Biochemist: How does a nanobody grip a site where greasy side chains sit among charged ones? The target is UPF0235 protein AJ81_00340 from Thermotogaceae.

Target sequence: MARVRIKVNPGARHESIEVMGDGTIKVGVTAPAVEGKANDAVCELLAKRLSLRKSDVKIVAGKTSKLKQMELPLSLEEIYRRLNRPPESRVVK

Starting nanobody: QLQLVESGGGLVQAGGSMRLSCAASRNLKDYTLGWHRQAPGKQRELVAKILFGIPNYADSVKGRFTISRDNTKNTVYLQMNSLKVEDTAVYYCAATDIESGRKYWGQGTQVTVSS

Predicted complex (target, then binder):
């Protein structure tokens, strides 16, 4: 288990994930700045990007702040390795 | 707790090269590492950072400076090539704990580039 810092940008035009130079993971979501919706969108986006189940992605601090902590069932190195890869294309049925 | 000590600074002619070192008092595995600089009368600015092998550079130094680390020696380096007078500054090593965001600074080393 590892904890990382997330900075949420709700109501963005596009979904995005950017690793800042200090290790903060900046996450843009199109969901509105209504706390529950943006948080759900962040968890979904990161779970997909990190190849984790949504239930494995937990916001553990910063409930009312754009700066949050998330706990993940990966090492720090593995988290940042996966974030450095291009997003996988979705399989179209 | 985490102590950072810079070395390798000094006087160098424009066009020259210099390598800065930053020794840490503990393992740096779970930190982002970087170099900042501050010229007299100016704000401290980011020069380079490295996170799990991924470097990021200020535009003013891209192609001239290289950040690297040696985890076995708890050391981070800044190789500075094609130095310019405007690179004159105090250079600071920095480490940020990835989990907490707590930042640690060295005391700085002076780099002076003469024409």
């Amino acid at each position: 288990m590892a904890r990382v810092r997330i900075k949420v940008n709700p109501g963005a035009r596009h979904e995005s994930i950017e690793v800042m130079g200090d290790g903060t993971i900046k996450v843009g979501v199109t969901a509105p700045a209504v706390e529950g919706k943006a948080n759900d969108a962040v968890c979904e986006l990161l779970a997909k990007r990190l190849s984790l189940r949504k239930s494995d992605v937990k916001i553990v601090a910063g409930k009312t702040s754009k700066l949050k902590q998330m706990e993940l069932p990966l090492s720090l190195e593995e988290i940042y390795r996966r974030l450095n890869r291009p997003p996988e294309s979705r399989v179209v049925k | 707790q985490l102590q950072l000590v810079e070395s390798g600074g000094g006087l160098v002619q424009a066009g020259g090269s210099m390598r800065l070192s930053c020794a840490a008092s503990r393992n740096l595995k779970d930190y982002t590492l970087g170099w900042h600089r501050q010229a007299p009368g100016k704000q401290r600015e980011l020069v380079a950072k490295i996170l799990f092998g991924i470097p990021n550079y200020a535009d003013s130094v891209k192609g001239r400076f290289t950040i690297s680390r040696d985890n076995t020696k708890n050391t981070v380096y800044l190789q500075m090539n094609s130095l310019k007078v405007e690179d004159t500054a105090v250079y600071y090593c920095a480490a940020t704990d990835i989990e907490s965001g707590r930042k640690y600074w060295g005391q700085g080393t002076q780099v002076t580039v003469s024409s």

Structural biologist: It has to cover nonpolar surface without stranding polar groups. The target offers Leu76, Glu77, Tyr80 and Asn84 in helix, Arg3, Arg5 and Gln69 on strands, and Gly21 and Asp22 in a loop. All structures and outcomes here are computed predictions, and real binding may differ. Numbering runs sequentially along each chain, without an antibody scheme.

Biochemist: With the starting nanobody as parent, what does Thr32→Val/Ile98→Leu do?

Structural biologist: Thr32 in CDR1 rests against target Asp22. Ile98 in CDR3 contacts target Leu76 and Tyr80 and makes a backbone hydrogen bond to Arg5. The mutant is superior by the score and becomes the parent. Those contacts persist, and Leu98 also reaches target Gly23. Leucine may fit more snugly, but either substitution could be responsible.

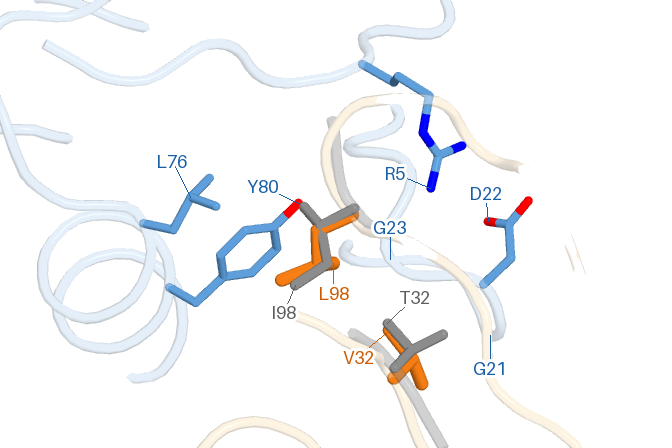
Thr32→Val/Ile98→Leu, with old side chains gray, new ones orange, and target residues including Asp22, Gly23 and Tyr80 blue. Here and below, any dashes link polar atoms that lie close in one sampled model; the text counts only contacts that most of the models share.

Biochemist: What about Ser100→Thr?

Structural biologist: Ser100 in CDR3 only grazes target Arg5. The prediction is essentially unchanged, so the parent stays. Threonine makes the same marginal contact, its extra methyl apparently finding little to cover.

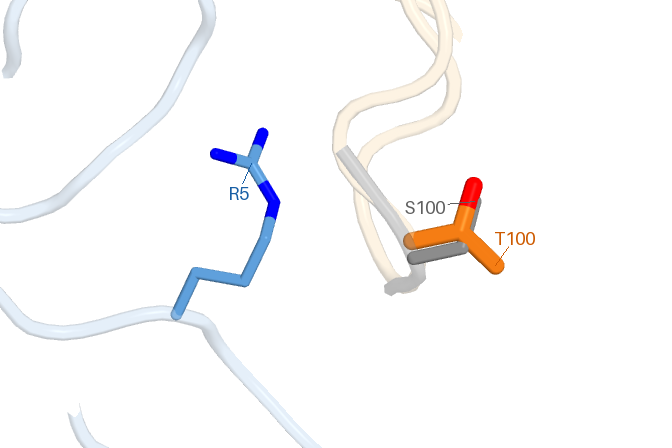
Ser100→Thr beside target Arg5.

Biochemist: And Phe52→Leu/Glu99→Asp?

Structural biologist: Phe52 in CDR2 lies across target Leu76, Glu77 and Tyr80. Glu99 in CDR3 leans on target Arg3 and has a backbone hydrogen bond to Gln69. This is a large predicted loss, and the mutant cannot be placed reliably. Removing the ring or shortening the acid could each loosen the fit.

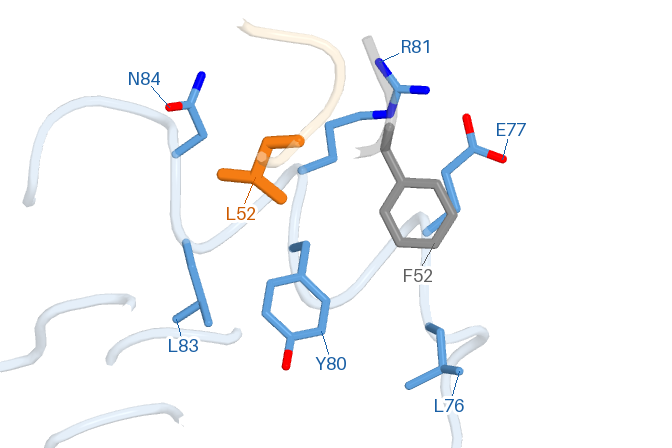
Phe52→Leu laid onto the parent's pose, near target Leu76, Glu77 and Tyr80.

Biochemist: How does Thr96→Ile fare?

Structural biologist: Thr96 in CDR3 touches target Asp22. The substitution is expected to enhance affinity and is carried forward. Ile96 keeps that contact while the binder's Val32 loses it. A somewhat larger aliphatic group may fill the space beside the loop better, though the contacts alone don't explain the gain.

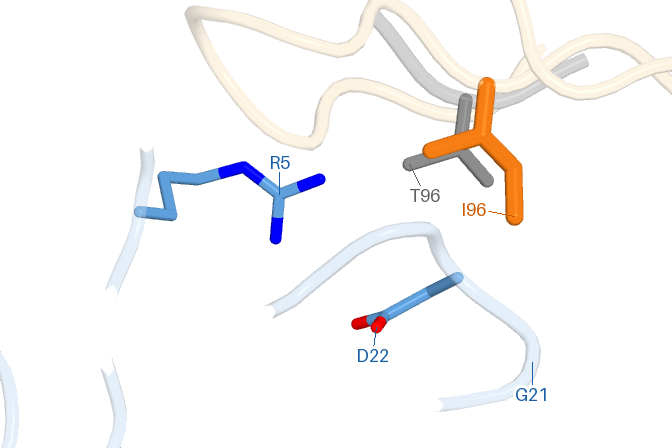
Thr96→Ile with target Arg5, Gly21 and Asp22.

Biochemist: What happens with Asp30→Ala?

Structural biologist: Asp30 in CDR1 sits against target Leu76. The mutant is inferior by the score. Alanine hardly reaches that leucine, suggesting that being nonpolar cannot compensate for being too short.

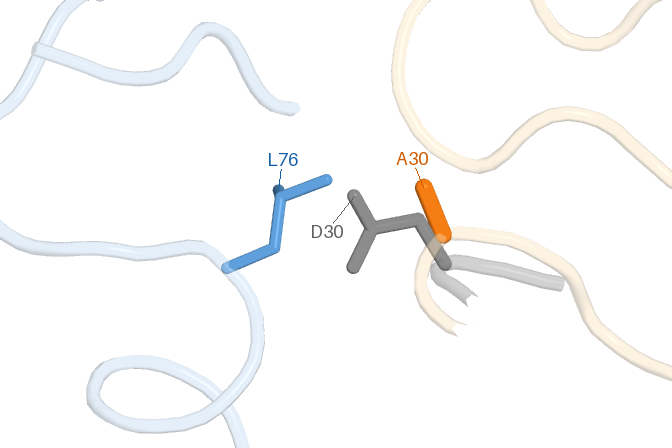
Asp30→Ala beside target Leu76.

Biochemist: And Asp30→Trp/Phe52→Ser?

Structural biologist: Both original residues touch target Leu76, and Phe52 also covers Glu77 and Tyr80. The pair is computed to be strongly unfavorable, with no dependable binding geometry. Serine probably leaves the helix uncovered and tryptophan may crowd it, but their effects can't be separated.

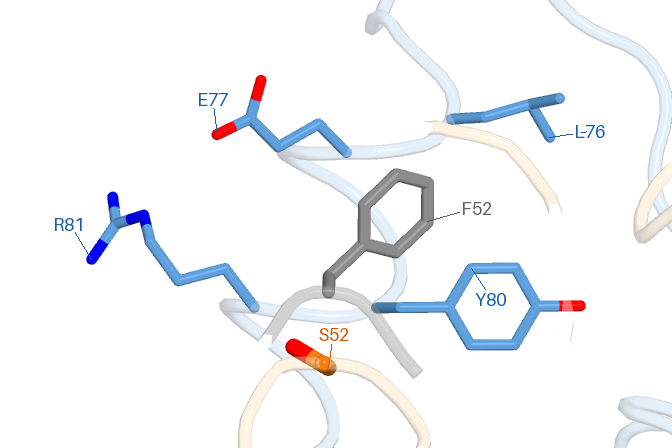
Phe52→Ser with target Leu76, Glu77, Tyr80 and Arg81.

Biochemist: What does Leu51→Tyr/Glu99→Thr do?

Structural biologist: Leu51 in CDR2 meets target Tyr80, while Glu99 engages target Arg3 and Gln69. The change is expected to reduce affinity. Tyr51 keeps Tyr80 and adds target Val19. The binder's Thr99 and Asp97 form backbone hydrogen bonds to target Arg5, and its Lys49 bonds to the backbone of target Met20. However, position 99 gives up Arg3 and Gln69, which may cost more than the new contacts repay.

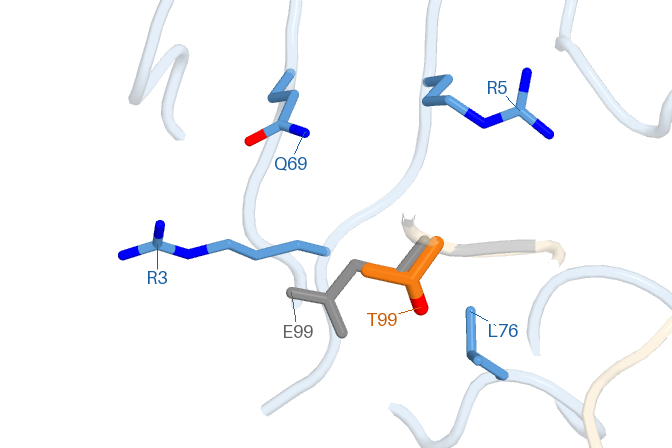
Glu99→Thr among target Arg3, Arg5, Gln69 and Leu76.

Biochemist: What about Ser100→Thr now that the parent carries Ile96?

Structural biologist: Ser100 still just brushes target Arg5. The mutant is about level by the score and isn't kept. Threonine engages the arginine no further, consistent with a peripheral position.

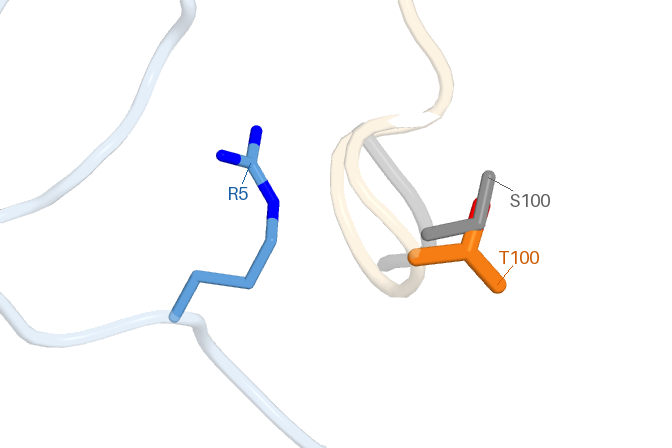
Ser100→Thr next to target Arg5.

Biochemist: And Leu28→Ile/Phe52→Tyr?

Structural biologist: Leu28 in CDR1 has no persistent target contact, while Phe52 covers target Leu76, Glu77 and Tyr80. The result is a predicted gain, making this the parent. Tyr52 preserves the ring's packing and adds a hydrogen bond to the Glu77 backbone, while Ile28 remains without a steady partner. That bond is the likelier explanation, although neither substitution appears alone.

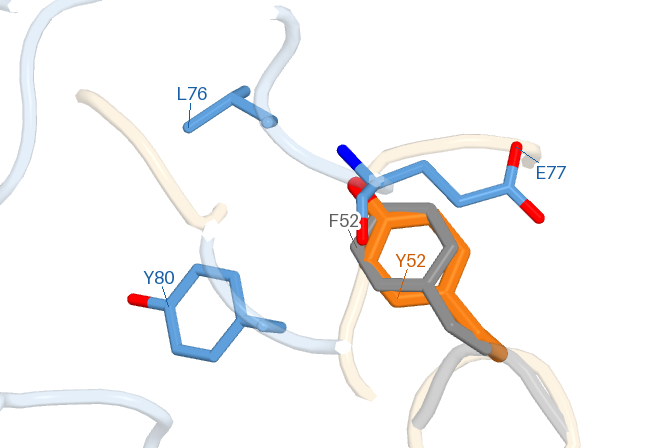
Phe52→Tyr against target Leu76, Glu77 and Tyr80.

Biochemist: How does Leu98→Gln compare?

Structural biologist: In this parent, Leu98 lies against target Tyr80 and retains its backbone bond to Arg5. Glutamine is expected to reduce affinity sharply. No trustworthy pose emerges, perhaps because an amide here must shed water without finding replacement hydrogen bonds.

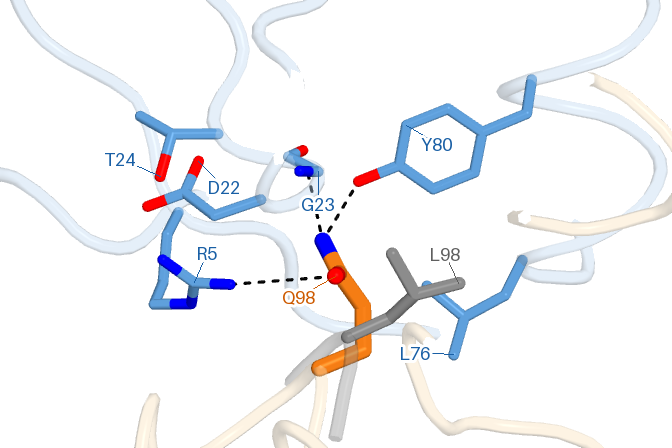
Leu98→Gln near target Arg5, Gly23, Leu76 and Tyr80.

Biochemist: What about Lys49→Asp/Gly101→Leu?

Structural biologist: Lys49 in CDR2 contacts target Gly21, and Gly101 in CDR3 skims target Arg5. The mutant is far inferior by the score, and its placement is uncertain. The new acid might repel target Asp22, or leucine might disturb a loop shape that glycine allows.

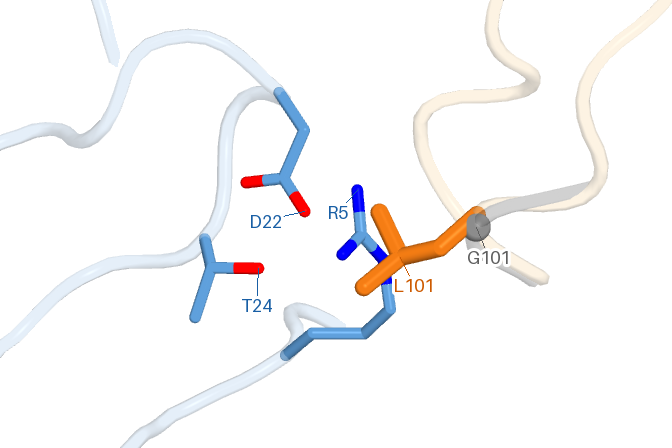
Gly101→Leu laid onto the parent's pose, with target Arg5, Asp22 and Thr24.

Biochemist: And Lys49→His/Ile96→Tyr?

Structural biologist: Lys49 and Ile96 meet the target loop at Gly21 and Asp22, respectively. The predicted loss is large. Both replacements keep those partners, but the binder's Glu99 loses its backbone bond to target Gln69. One or both rings may push CDR3 out of position.

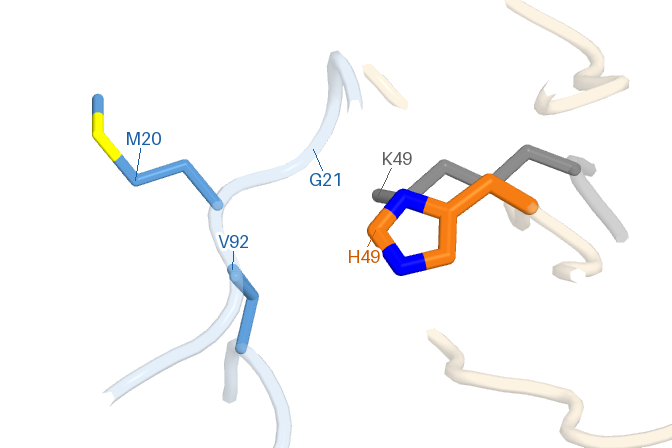
Lys49→His with target Met20, Gly21 and Val92.

Biochemist: What comes of Glu99→Leu/Ser100→Thr?

Structural biologist: Glu99 holds target Arg3 and Gln69, while Ser100 scarcely meets Arg5. This pair is computed to be unfavorable. Leu99 makes only glancing contact with target Arg3, Arg5, Gln69 and Leu76, and Thr100 stays marginal. Since Ser100→Thr alone changes little, position 99 probably accounts for the loss. Glutamate plausibly suits the nearby arginines better.

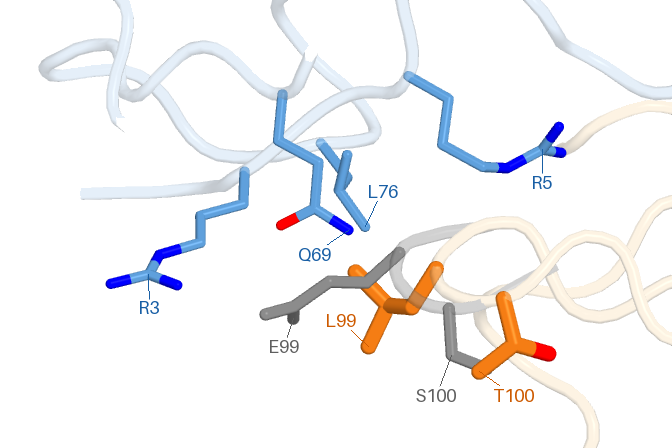
Glu99→Leu/Ser100→Thr near target Arg3, Arg5, Gln69 and Leu76.

Biochemist: And Leu98→Tyr?

Structural biologist: Leu98 supplies packing against target Tyr80 and the backbone bond to Arg5. Tyrosine brings a large predicted loss. With no reliable pose, I can only infer that its ring and hydroxyl fit poorly between the target's loop and helix.

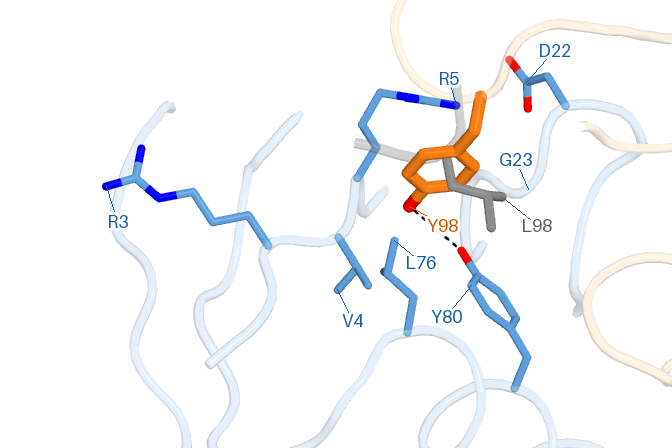
Leu98→Tyr near target Arg5, Gly23, Leu76 and Tyr80.

Biochemist: What does Tyr52→Met/Leu98→Arg do?

Structural biologist: Both parent residues touch target Tyr80. Tyr52 also engages Leu76 and Glu77, and Leu98 bonds to Arg5. Replacing them is computed to be highly unfavorable, leaving the complex poorly defined. Methionine lacks the ring and hydroxyl, and arginine would bring positive charge near target Arg3 and Arg5. Either could contribute.

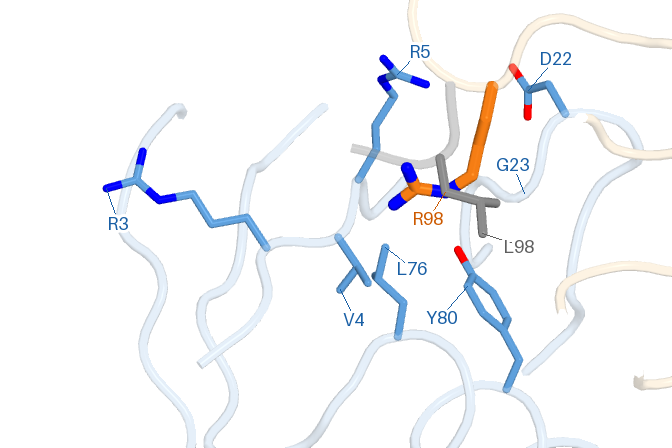
Leu98→Arg near target Arg3, Arg5, Asp22 and Tyr80.

Biochemist: How about Asp30→Tyr?

Structural biologist: Asp30 still rests on target Leu76. By the score, this mutant is far inferior. The nanobody adopts a different pose, with Tyr30 against target Asn84, suggesting that the original arrangement cannot accommodate the ring.

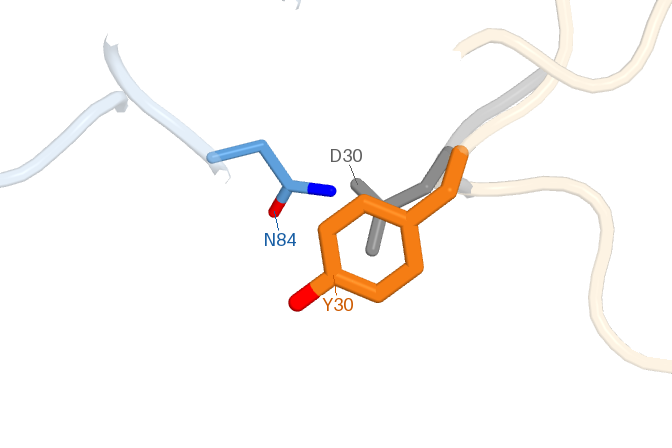
Asp30→Tyr beside target Asn84, with the parent laid onto the new pose.

Biochemist: And Ile96→Tyr/Asp97→Glu?

Structural biologist: Ile96 contacts target Asp22, and its CDR3 neighbour Asp97 lightly touches target Arg5. The pair is expected to reduce affinity. Both contacts remain, but Glu99's backbone bond to target Gln69 disappears. Both mutants carrying Tyr96 lose that bond, which hints that bulk here displaces CDR3.

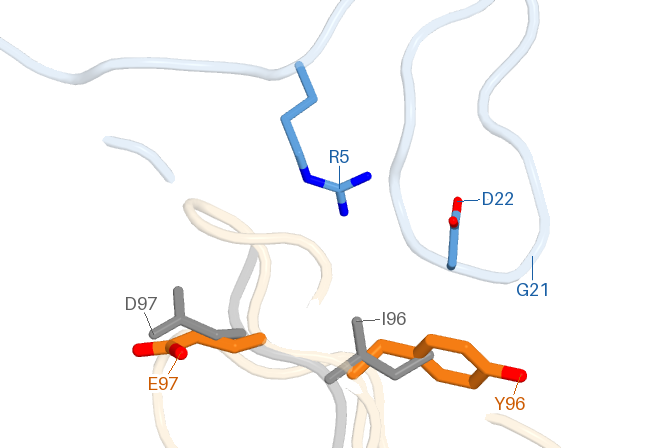
Ile96→Tyr/Asp97→Glu with target Arg5, Gly21 and Asp22.

Biochemist: Which design is best overall?

Structural biologist: The one carrying Leu28→Ile/Thr32→Val/Phe52→Tyr/Thr96→Ile/Ile98→Leu. It is far superior to the start by the score, and its confidently predicted interface also includes a salt bridge from binder Lys29 to target Glu77.

Final nanobody: QLQLVESGGGLVQAGGSMRLSCAASRNIKDYVLGWHRQAPGKQRELVAKILYGIPNYADSVKGRFTISRDNTKNTVYLQMNSLKVEDTAVYYCAAIDLESGRKYWGQGTQVTVSS

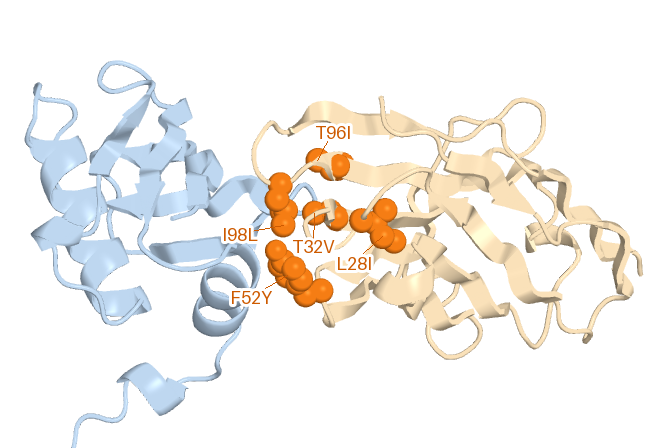
The final complex, with the target pale blue, the binder pale orange, and side chains that differ from the start as orange spheres.

Biochemist: So what does this target want from a binder?

Structural biologist: The predictions favor an aromatic ring at binder position 52 across the target's Leu76, Glu77 and Tyr80, preferably tyrosine with its hydrogen bond. They favor leucine at 98 against target Tyr80, isoleucine at 96 beside target Asp22, and glutamate at 99 by target Arg3, with CDR3 placed to make its backbone bonds to Arg5 and Gln69. Around these, the favored binder keeps Asp30, Lys49 and Leu51, while position 100 accepts serine or threonine.

They disfavor glutamine or tyrosine at 98, and alanine or tyrosine at 30. Less directly, paired substitutions argue against removing the ring at 52, replacing Glu99 or Lys49, or putting tyrosine at 96 or arginine at 98. Overall, the predictions favor modest changes in shape that preserve the backbone hydrogen bonds.